Fitting a nanobody to a Streptomyces ANTAR domain protein

A surface that mixes oily side chains, charges and exposed backbone poses an awkward problem for a binder. Covering the oily parts is generally favorable, but any polar group covered along with them loses water and needs a new partner. The site here, on an ANTAR domain-containing protein from Streptomyces, is such a surface: its helices carry a tryptophan, several leucines and an aspartate, while a neighboring loop offers a glycine and an arginine.

The target sequence is: MDFAATPDTPPPDPAPAADREVRRLETEVAQLHEAVASHAVVDQAIGVVVALAKTTPADGFQVLREISQHTNVKLRAVAGHLIAWTQGRPLPPDVAQALDAVLRRVTPHPPEADPPGDTE

The starting nanobody is: QLQLQESGPGLVKPSETLSLTCTVSGGSVLIVAYAWGWIRQPPGKGLEWIGHILGGILTRYNPSLENRVTISVDTSKNQFSLKLSSVTAADTAVYYCAREAQIEDNIYYIDYRGQGTLVTVSS

Modelled complex:
């Protein structure tokens, strides 16, 4: 008769380890979805700028960044404002002024009689 | 000072395309704070909004006209234009170009308007 001194301890309950891995993966998936959504908002706004300024996507990103820096509004918020504007919402005045300034630099018009902002 | 001036033929034959141009001076047609629009007033009737263009790319049209209307911008001439296809006698009106300022989501008011031009649709 062979008595091992003690049997090995039962293996740890695999359910707690599997549960932690599932929660970790769920957290990672949620973070990836959030990153994709954030990137998509900026990409959509780049497309709006490309259409407005008749420029490249790389230049369109630079325009958004320039507006963000000038207004001290976060890049994603500037992008959201542009997208909402295409859907009928007004632009915040500071974002509108910054965008107009960029558009004048990159899409010149015939000379104007009045300064920007029209006199009433 | 901002000024808007309509130009185009005063007489258009039925089934043809009505084409008008608005020349803007004292401001830019690409300014994103404003929309550039067309309205009309048929004889003895009230004003009818036709549509507008914003930023040279975002158009909105009166649903009753939208399948016949095109509004566009020519930045090199600082102009915006109206084309209304397949006209009938019902399209006879005084046509005005206008600058529109936004009050709320999709709600605009006219803050500058052209003198207006009569377009008659007749054989």
């Amino acid at each position: 008769m062979d008595f091992a001194a003690t049997p090995d301890t039962p293996p740890p309950d695999p359910a707690p380890a599997a549960d932690r891995e599932v929660r970790r993966l769920e957290t990672e998936v949620a973070q990836l979805h959030e990153a994709v959504a954030s990137h998509a908002v900026v990409d959509q706004a780049i497309g709006v700028v490309v259409a407005l300024a008749k420029t490249t996507p790389a230049d369109g990103f630079q325009v958004l960044r320039e507006i963000s820096q000038h207004t001290n509004v976060k890049l994603r918020a500037v992008a959201g404002h542009l997208i909402a504007w295409t859907q009928g919402r007004p632009l915040p005045p500071d974002v509108a002024q910054a965008l107009d300034a960029v558009l004048r630099r990159v899409t010149p018009h015939p000379p104007e009689a009045d300064p920007p902002g029209d006199t009433e | 000072q901002l000024q808007l001036q309509e130009s185009g033929p005063g007489l258009v034959k039925p089934s043809e395309t009505l084409s008008l141009t608005c020349t803007v001076s004292g401001g830019s047609v690409l300014i994103v704070a404003y929309a550039w629009g067309w309205i009309r007033q048929p004889p003895g009737k009230g004003l009818e909004w036709i549509g507008h263009i914003l930023g040279g790319i975002l158009t909105r049209y009166n649903p009753s006209l939208e399948n016949r209307v095109t509004i566009s911008v020519d930045t090199s001439k600082n102009q915006f234009s109206l084309k209304l296809s397949s006209v009938t006698a019902a399209d006879t009106a005084v046509y005005y170009c206008a600058r529109e300022a936004q009050i709320e989501d999709n709600i605009y008011y006219i803050d500058y308007r052209g003198q207006g031009t009569l377009v008659t649709v007749s054989s």

All structures and binding effects described here are computed, and none is measured. Residues are numbered sequentially along each chain, without an antibody numbering scheme.

The starting nanobody uses all three of its binding loops. In CDR1, V32 nestles among the target's W85, L91, A96 and L99, and its backbone hydrogen-bonds to the target's D100. In CDR2, L54, I57 and L58 together cover the target's A51, L52, W85 and T86. CDR3 meets the target loop running from G88 to P90. Each round makes one or more swaps in the current lead, the best design so far, and compares the result with it.

Round 1 tries L58T in CDR2, and the modelled interaction gets much weaker. The leucine rests against the target's W85 and T86, whereas the threonine variant has no reliable placement on the target. Threonine is shorter and more polar, so it probably covers the tryptophan less well. The starting design stays the current lead.

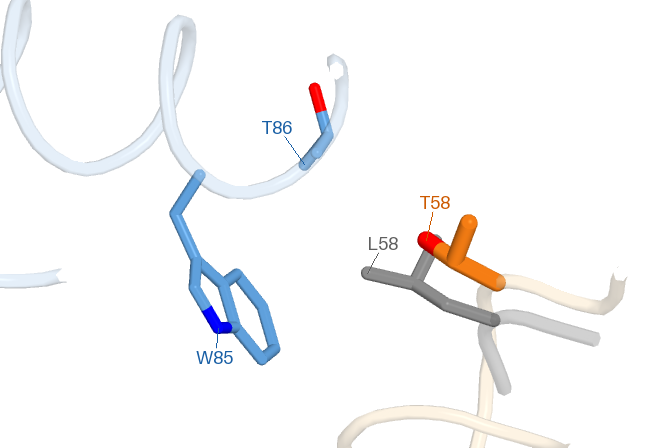
L58T beside the target's W85 and T86, with the old side chain in gray, the new one in orange and target residues in blue. Dashes in these pictures mark polar contacts in a single prediction; the description keeps to bonds found in a majority of the models.

Round 2 makes the CDR2 swap R60Q, which is predicted to diminish binding. The arginine has no consistent contact with the target, and the glutamine variant cannot be positioned with confidence. The contacts do not explain this loss, and R60 stays.

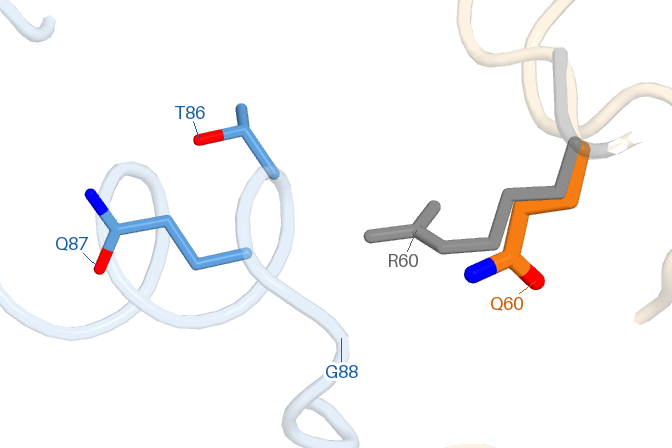
R60Q, shown with the target's T86, Q87 and G88.

In round 3, D105P/N106Y changes adjacent CDR3 residues, and predicted binding is far weaker. The binder's D105 forms a salt bridge with the target's R89, while N106 lies against the target's G88 and shares a backbone-to-backbone hydrogen bond with it. No dependable arrangement emerges for the variant. Proline removes a charge and restricts the backbone, and tyrosine adds bulk, so either could be responsible.

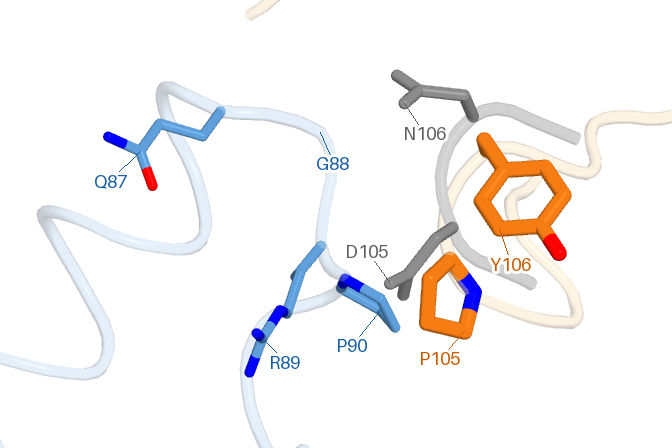
D105P/N106Y overlaid on the earlier design's pose, with target residues Q87 through P90.

Round 4 tests I57Y in CDR2. It is predicted to be very harmful. Isoleucine sits against the target's A51 and L52, a natural match between aliphatic groups, and with tyrosine the binding geometry becomes uncertain. A long aromatic side chain with a polar tip may be too much for this patch.

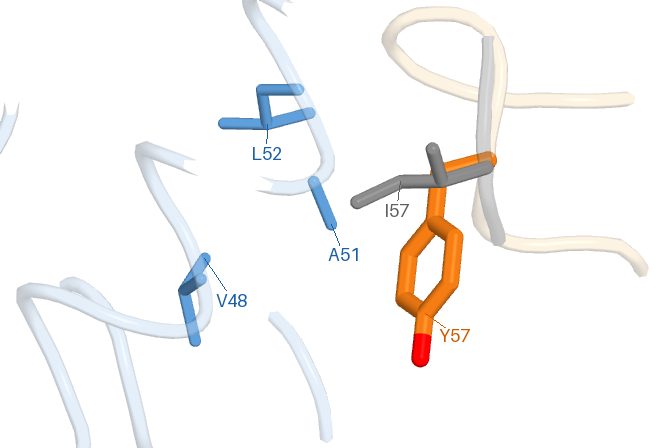
I57Y next to the target's V48, A51 and L52.

Round 5 pairs CDR1 and CDR2 swaps in S28Y/G55I, and the modelled interaction weakens sharply. In the current lead, S28 only grazes the target's E112, and G55 brushes its L52 and W85. Both swaps put large side chains in place of small ones, but without a trustworthy model of the variant complex, crowding is only a guess, and neither can be singled out.

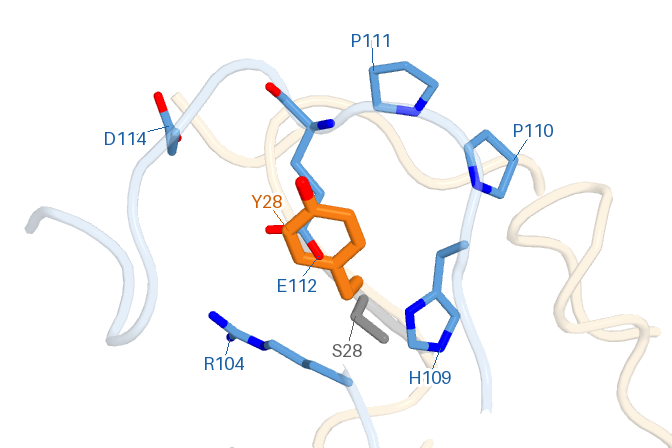
S28Y overlaid on the earlier design's pose, with target residues including H109, P110, P111 and E112.

Round 6 brings L30A/D105Y, which is predicted to diminish binding greatly. The binder's L30, in CDR1, makes light contact with the target's D100, L103 and T107, and alanine shortens its reach. Tyrosine at 105 removes the charge that pairs with the target's R89. The variant's position is unresolved, and this round alone cannot separate the two effects.

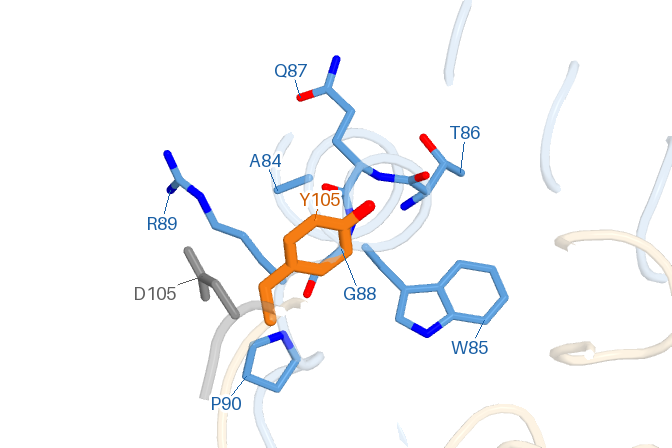
D105Y from the double swap, overlaid on the earlier design's pose beside target residues A84 through P90.

Round 7 takes D105Y alone, and predicted binding is again far weaker, with no settled placement. Trading the aspartate beside the target's R89 for a bulky neutral ring is therefore enough to cause a large predicted loss. That could account for the previous round, and it leaves the effect of L30A unknown.

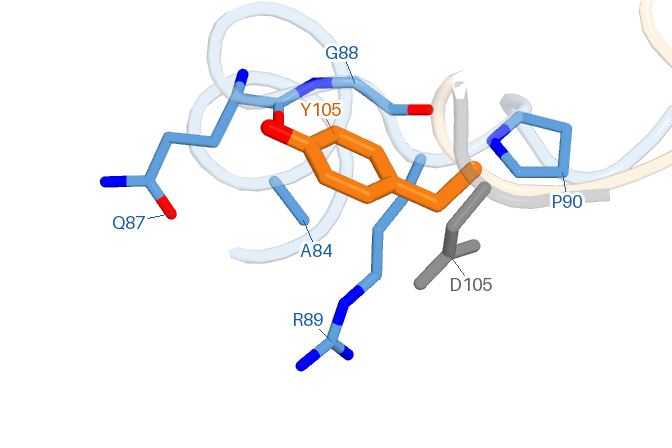
D105Y overlaid on the earlier design's pose, near the target's Q87, G88, R89 and P90.

With G55W in round 8, the modelled interaction gets much weaker. The glycine lies just within reach of the target's L52 and W85, and the tryptophan variant finds no convincing fit. Oily neighbors do not guarantee room for an oily side chain. Space may be tight, or CDR2 may need glycine's backbone freedom, and either reading also fits the variant containing G55I.

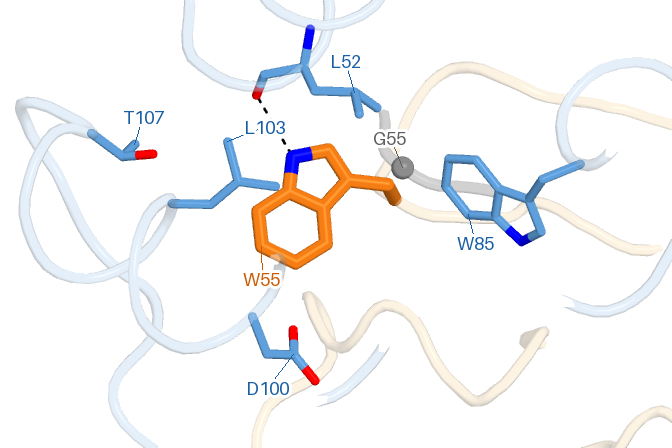
G55W among the target's L52, W85, D100, L103 and T107.

Round 9 makes the CDR1 swap I31T, which is predicted to boost binding greatly. Isoleucine presses a hydrocarbon surface against the target's charged D100. Threonine keeps a branched shape but carries a hydroxyl, which hydrogen-bonds to that aspartate. Giving the carboxylate a polar partner plausibly explains the gain, even though the binder's framework residue N78 loses contact with the target's P110. This variant becomes the current lead.

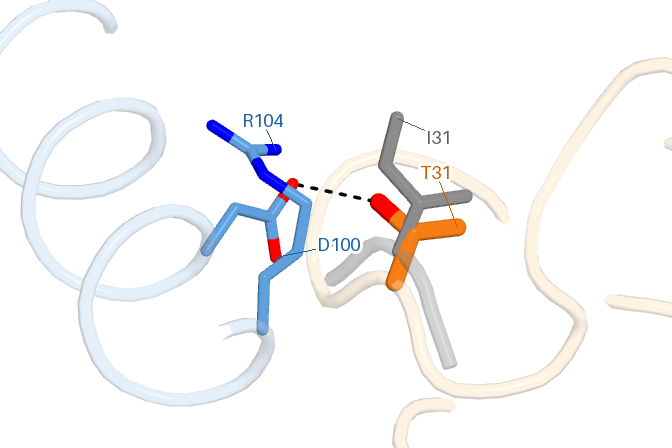
I31T with the target's D100 and R104.

Round 10 applies D105P by itself, and predicted binding is weaker. Proline still leans on the target's R89 but cannot form the aspartate's salt bridge. The cost may come from the missing charge, the stiffer backbone or both. The current lead keeps D105.

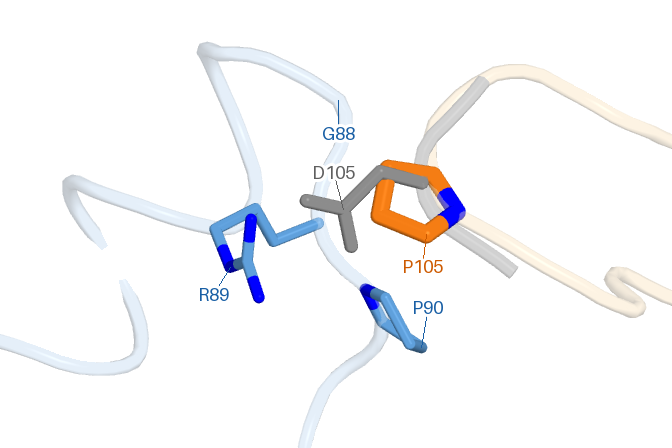
D105P beside the target's G88, R89 and P90.

In round 11, the swap is Y108F in CDR3, and the modelled interaction gets stronger. The change removes only a hydroxyl from the ring. Neither residue keeps up a contact with the target, so the interface offers no explanation, although an effect on the loop's own shape is possible. F108 joins T31 in the current lead.

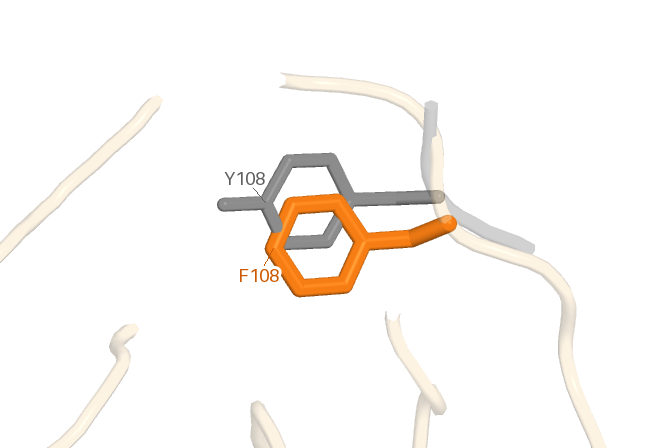
Y108F, with no target residue close enough to be drawn.

Round 12 combines L54V/Q102D, a pair predicted to be very harmful. The binder's L54 lies against the target's W85, while Q102 hydrogen-bonds to the backbone of the target's G88 and rests on P90. The variant cannot be placed reliably. Both replacements are shorter, and aspartate also lacks glutamine's hydrogen-bond-donating amide, so either might fail to keep the old contacts.

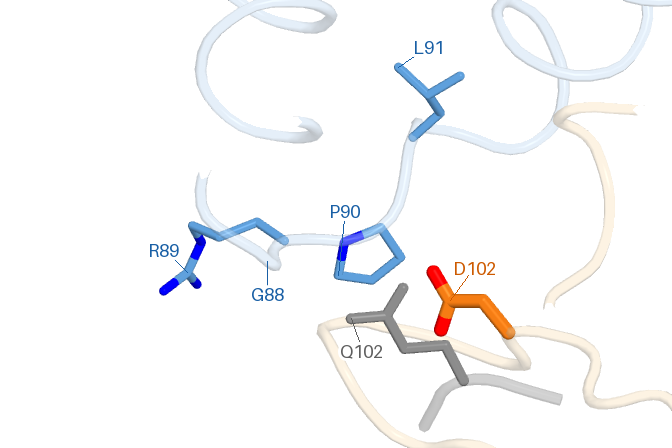
Q102D facing the target's G88, R89, P90 and L91.

Round 13 tries L58W, and predicted binding falls a long way. Tryptophan still touches the target's W85 and T86, as leucine does, but the binder's neighboring I57 loses its contact with the target's L52. The larger ring seems to disturb the fit of CDR2. Taken with L58T, this suggests that the position suits a medium-sized hydrophobic residue.

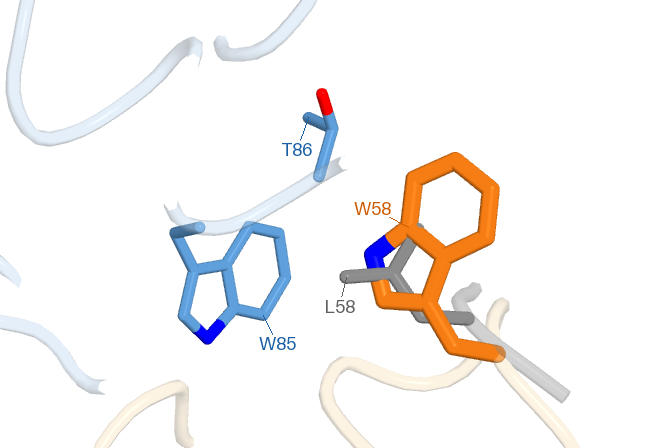
L58W against the target's W85 and T86.

Round 14 introduces A33S/D105E, which is predicted to be helpful. In CDR1, alanine scarcely reaches the target's D100, whereas serine hydrogen-bonds to it. In CDR3, glutamate keeps the negative charge and lies against the target's G88 and R89, though the salt bridge is no longer seen. The new hydroxyl is an appealing explanation, but the swaps arrive together and neither can take the credit alone. Both pass into the current lead.

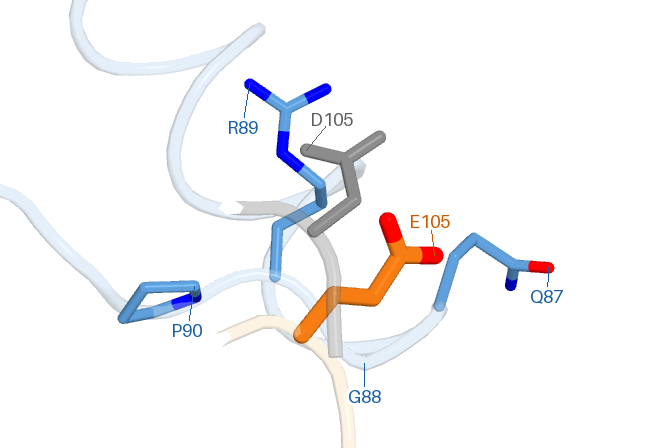
D105E alongside the target's Q87, G88, R89 and P90.

For I57P/E105Q in round 15, the modelled interaction gets weaker. Proline at 57 keeps the contact with the target's L52 but gives up A51. Glutamine at 105 stays against the target's G88 and R89 and adds a hydrogen bond to the backbone of Q87. That bond apparently does not make up for the altered CDR2 packing, the lost charge, or the two together. Neither swap is kept.

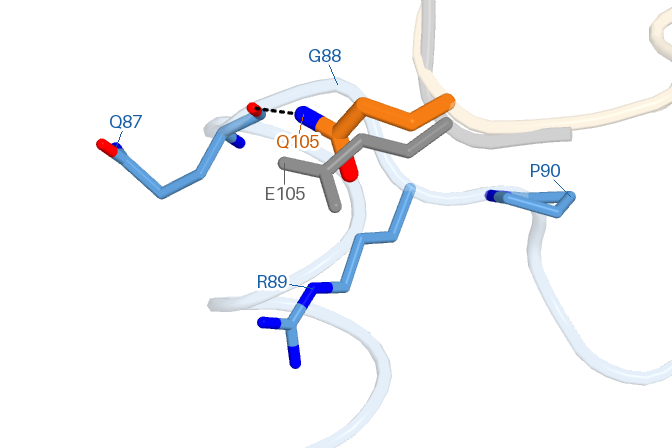
E105Q with target residues Q87 through P90.

Round 16 tests T31Y, and it is predicted to diminish binding severely. Tyrosine lies against the target's D100 without the hydrogen bond that threonine makes, and the binder's S33 loses its bond to D100 as well. The binder's V32 gains a backbone hydrogen bond to the target's W85 but parts from L52. The ring probably shifts this whole stretch of CDR1.

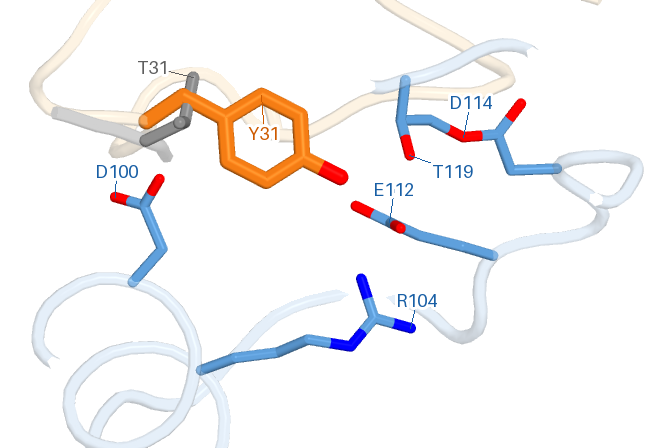
T31Y with target residues including D100, R104 and E112.

Round 17 makes T31Q/E105P, and predicted binding is much weaker. Glutamine at 31 only skims the target's D100, and the hydrogen bonds to it from the binder's positions 31 and 33 both disappear. Proline at 105 sits against the target's R89 and P90, giving up the charge and the contact with G88. The blame cannot be divided, but the CDR1 contacts suggest that a polar group at 31 also needs the appropriate reach.

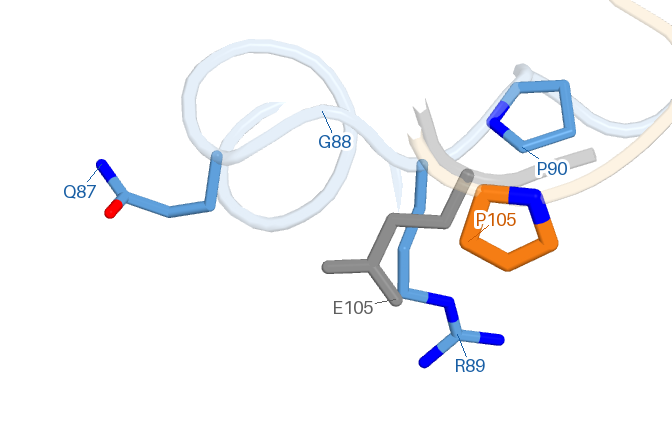
E105P next to the target's Q87, G88, R89 and P90.

The best design overall is the one from round 14, carrying I31T/A33S/D105E/Y108F. Its predicted binding is far stronger than that of the starting nanobody, and its interface is modelled with confidence.

Its sequence is: QLQLQESGPGLVKPSETLSLTCTVSGGSVLTVSYAWGWIRQPPGKGLEWIGHILGGILTRYNPSLENRVTISVDTSKNQFSLKLSSVTAADTAVYYCAREAQIEENIFYIDYRGQGTLVTVSS

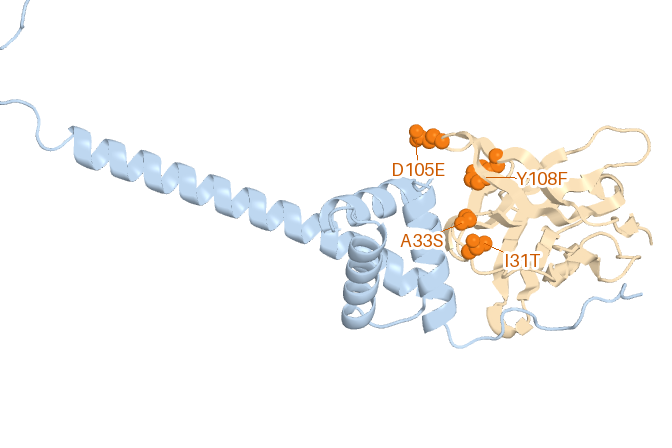
The whole final complex, with the target in pale blue, the binder in pale orange and the side chains that differ from the start as orange spheres.

The predictions favor a binder that meets the target's D100 with small hydrogen-bond donors. The binder's T31 and S33 supply hydroxyls, and V32 adds its backbone while its side chain sits among the target's L52, W85, L91, A96 and L99. Larger residues at 31 fare worse. Beside this polar cluster, the predictions favor medium-sized aliphatic residues at binder positions 54, 57 and 58 to cover the target's A51, L52, W85 and T86, with glycine at 55. Aromatic rings at 55, 57 or 58 are best avoided, as is threonine at 58.

Along the target's G88 to P90 loop, the favored designs keep the binder's Q102 and N106, which hydrogen-bond to the target backbone, though neither is tested alone. They also carry an acidic residue at 105 near the target's R89, where proline and tyrosine are both predicted to be harmful. Away from the direct contacts, the binder's R60 and F108 are preferred for reasons the interface does not reveal. Overall, the predictions favor short polar groups at the aspartate and closely fitted aliphatic groups around the tryptophan, with little tolerance for added bulk.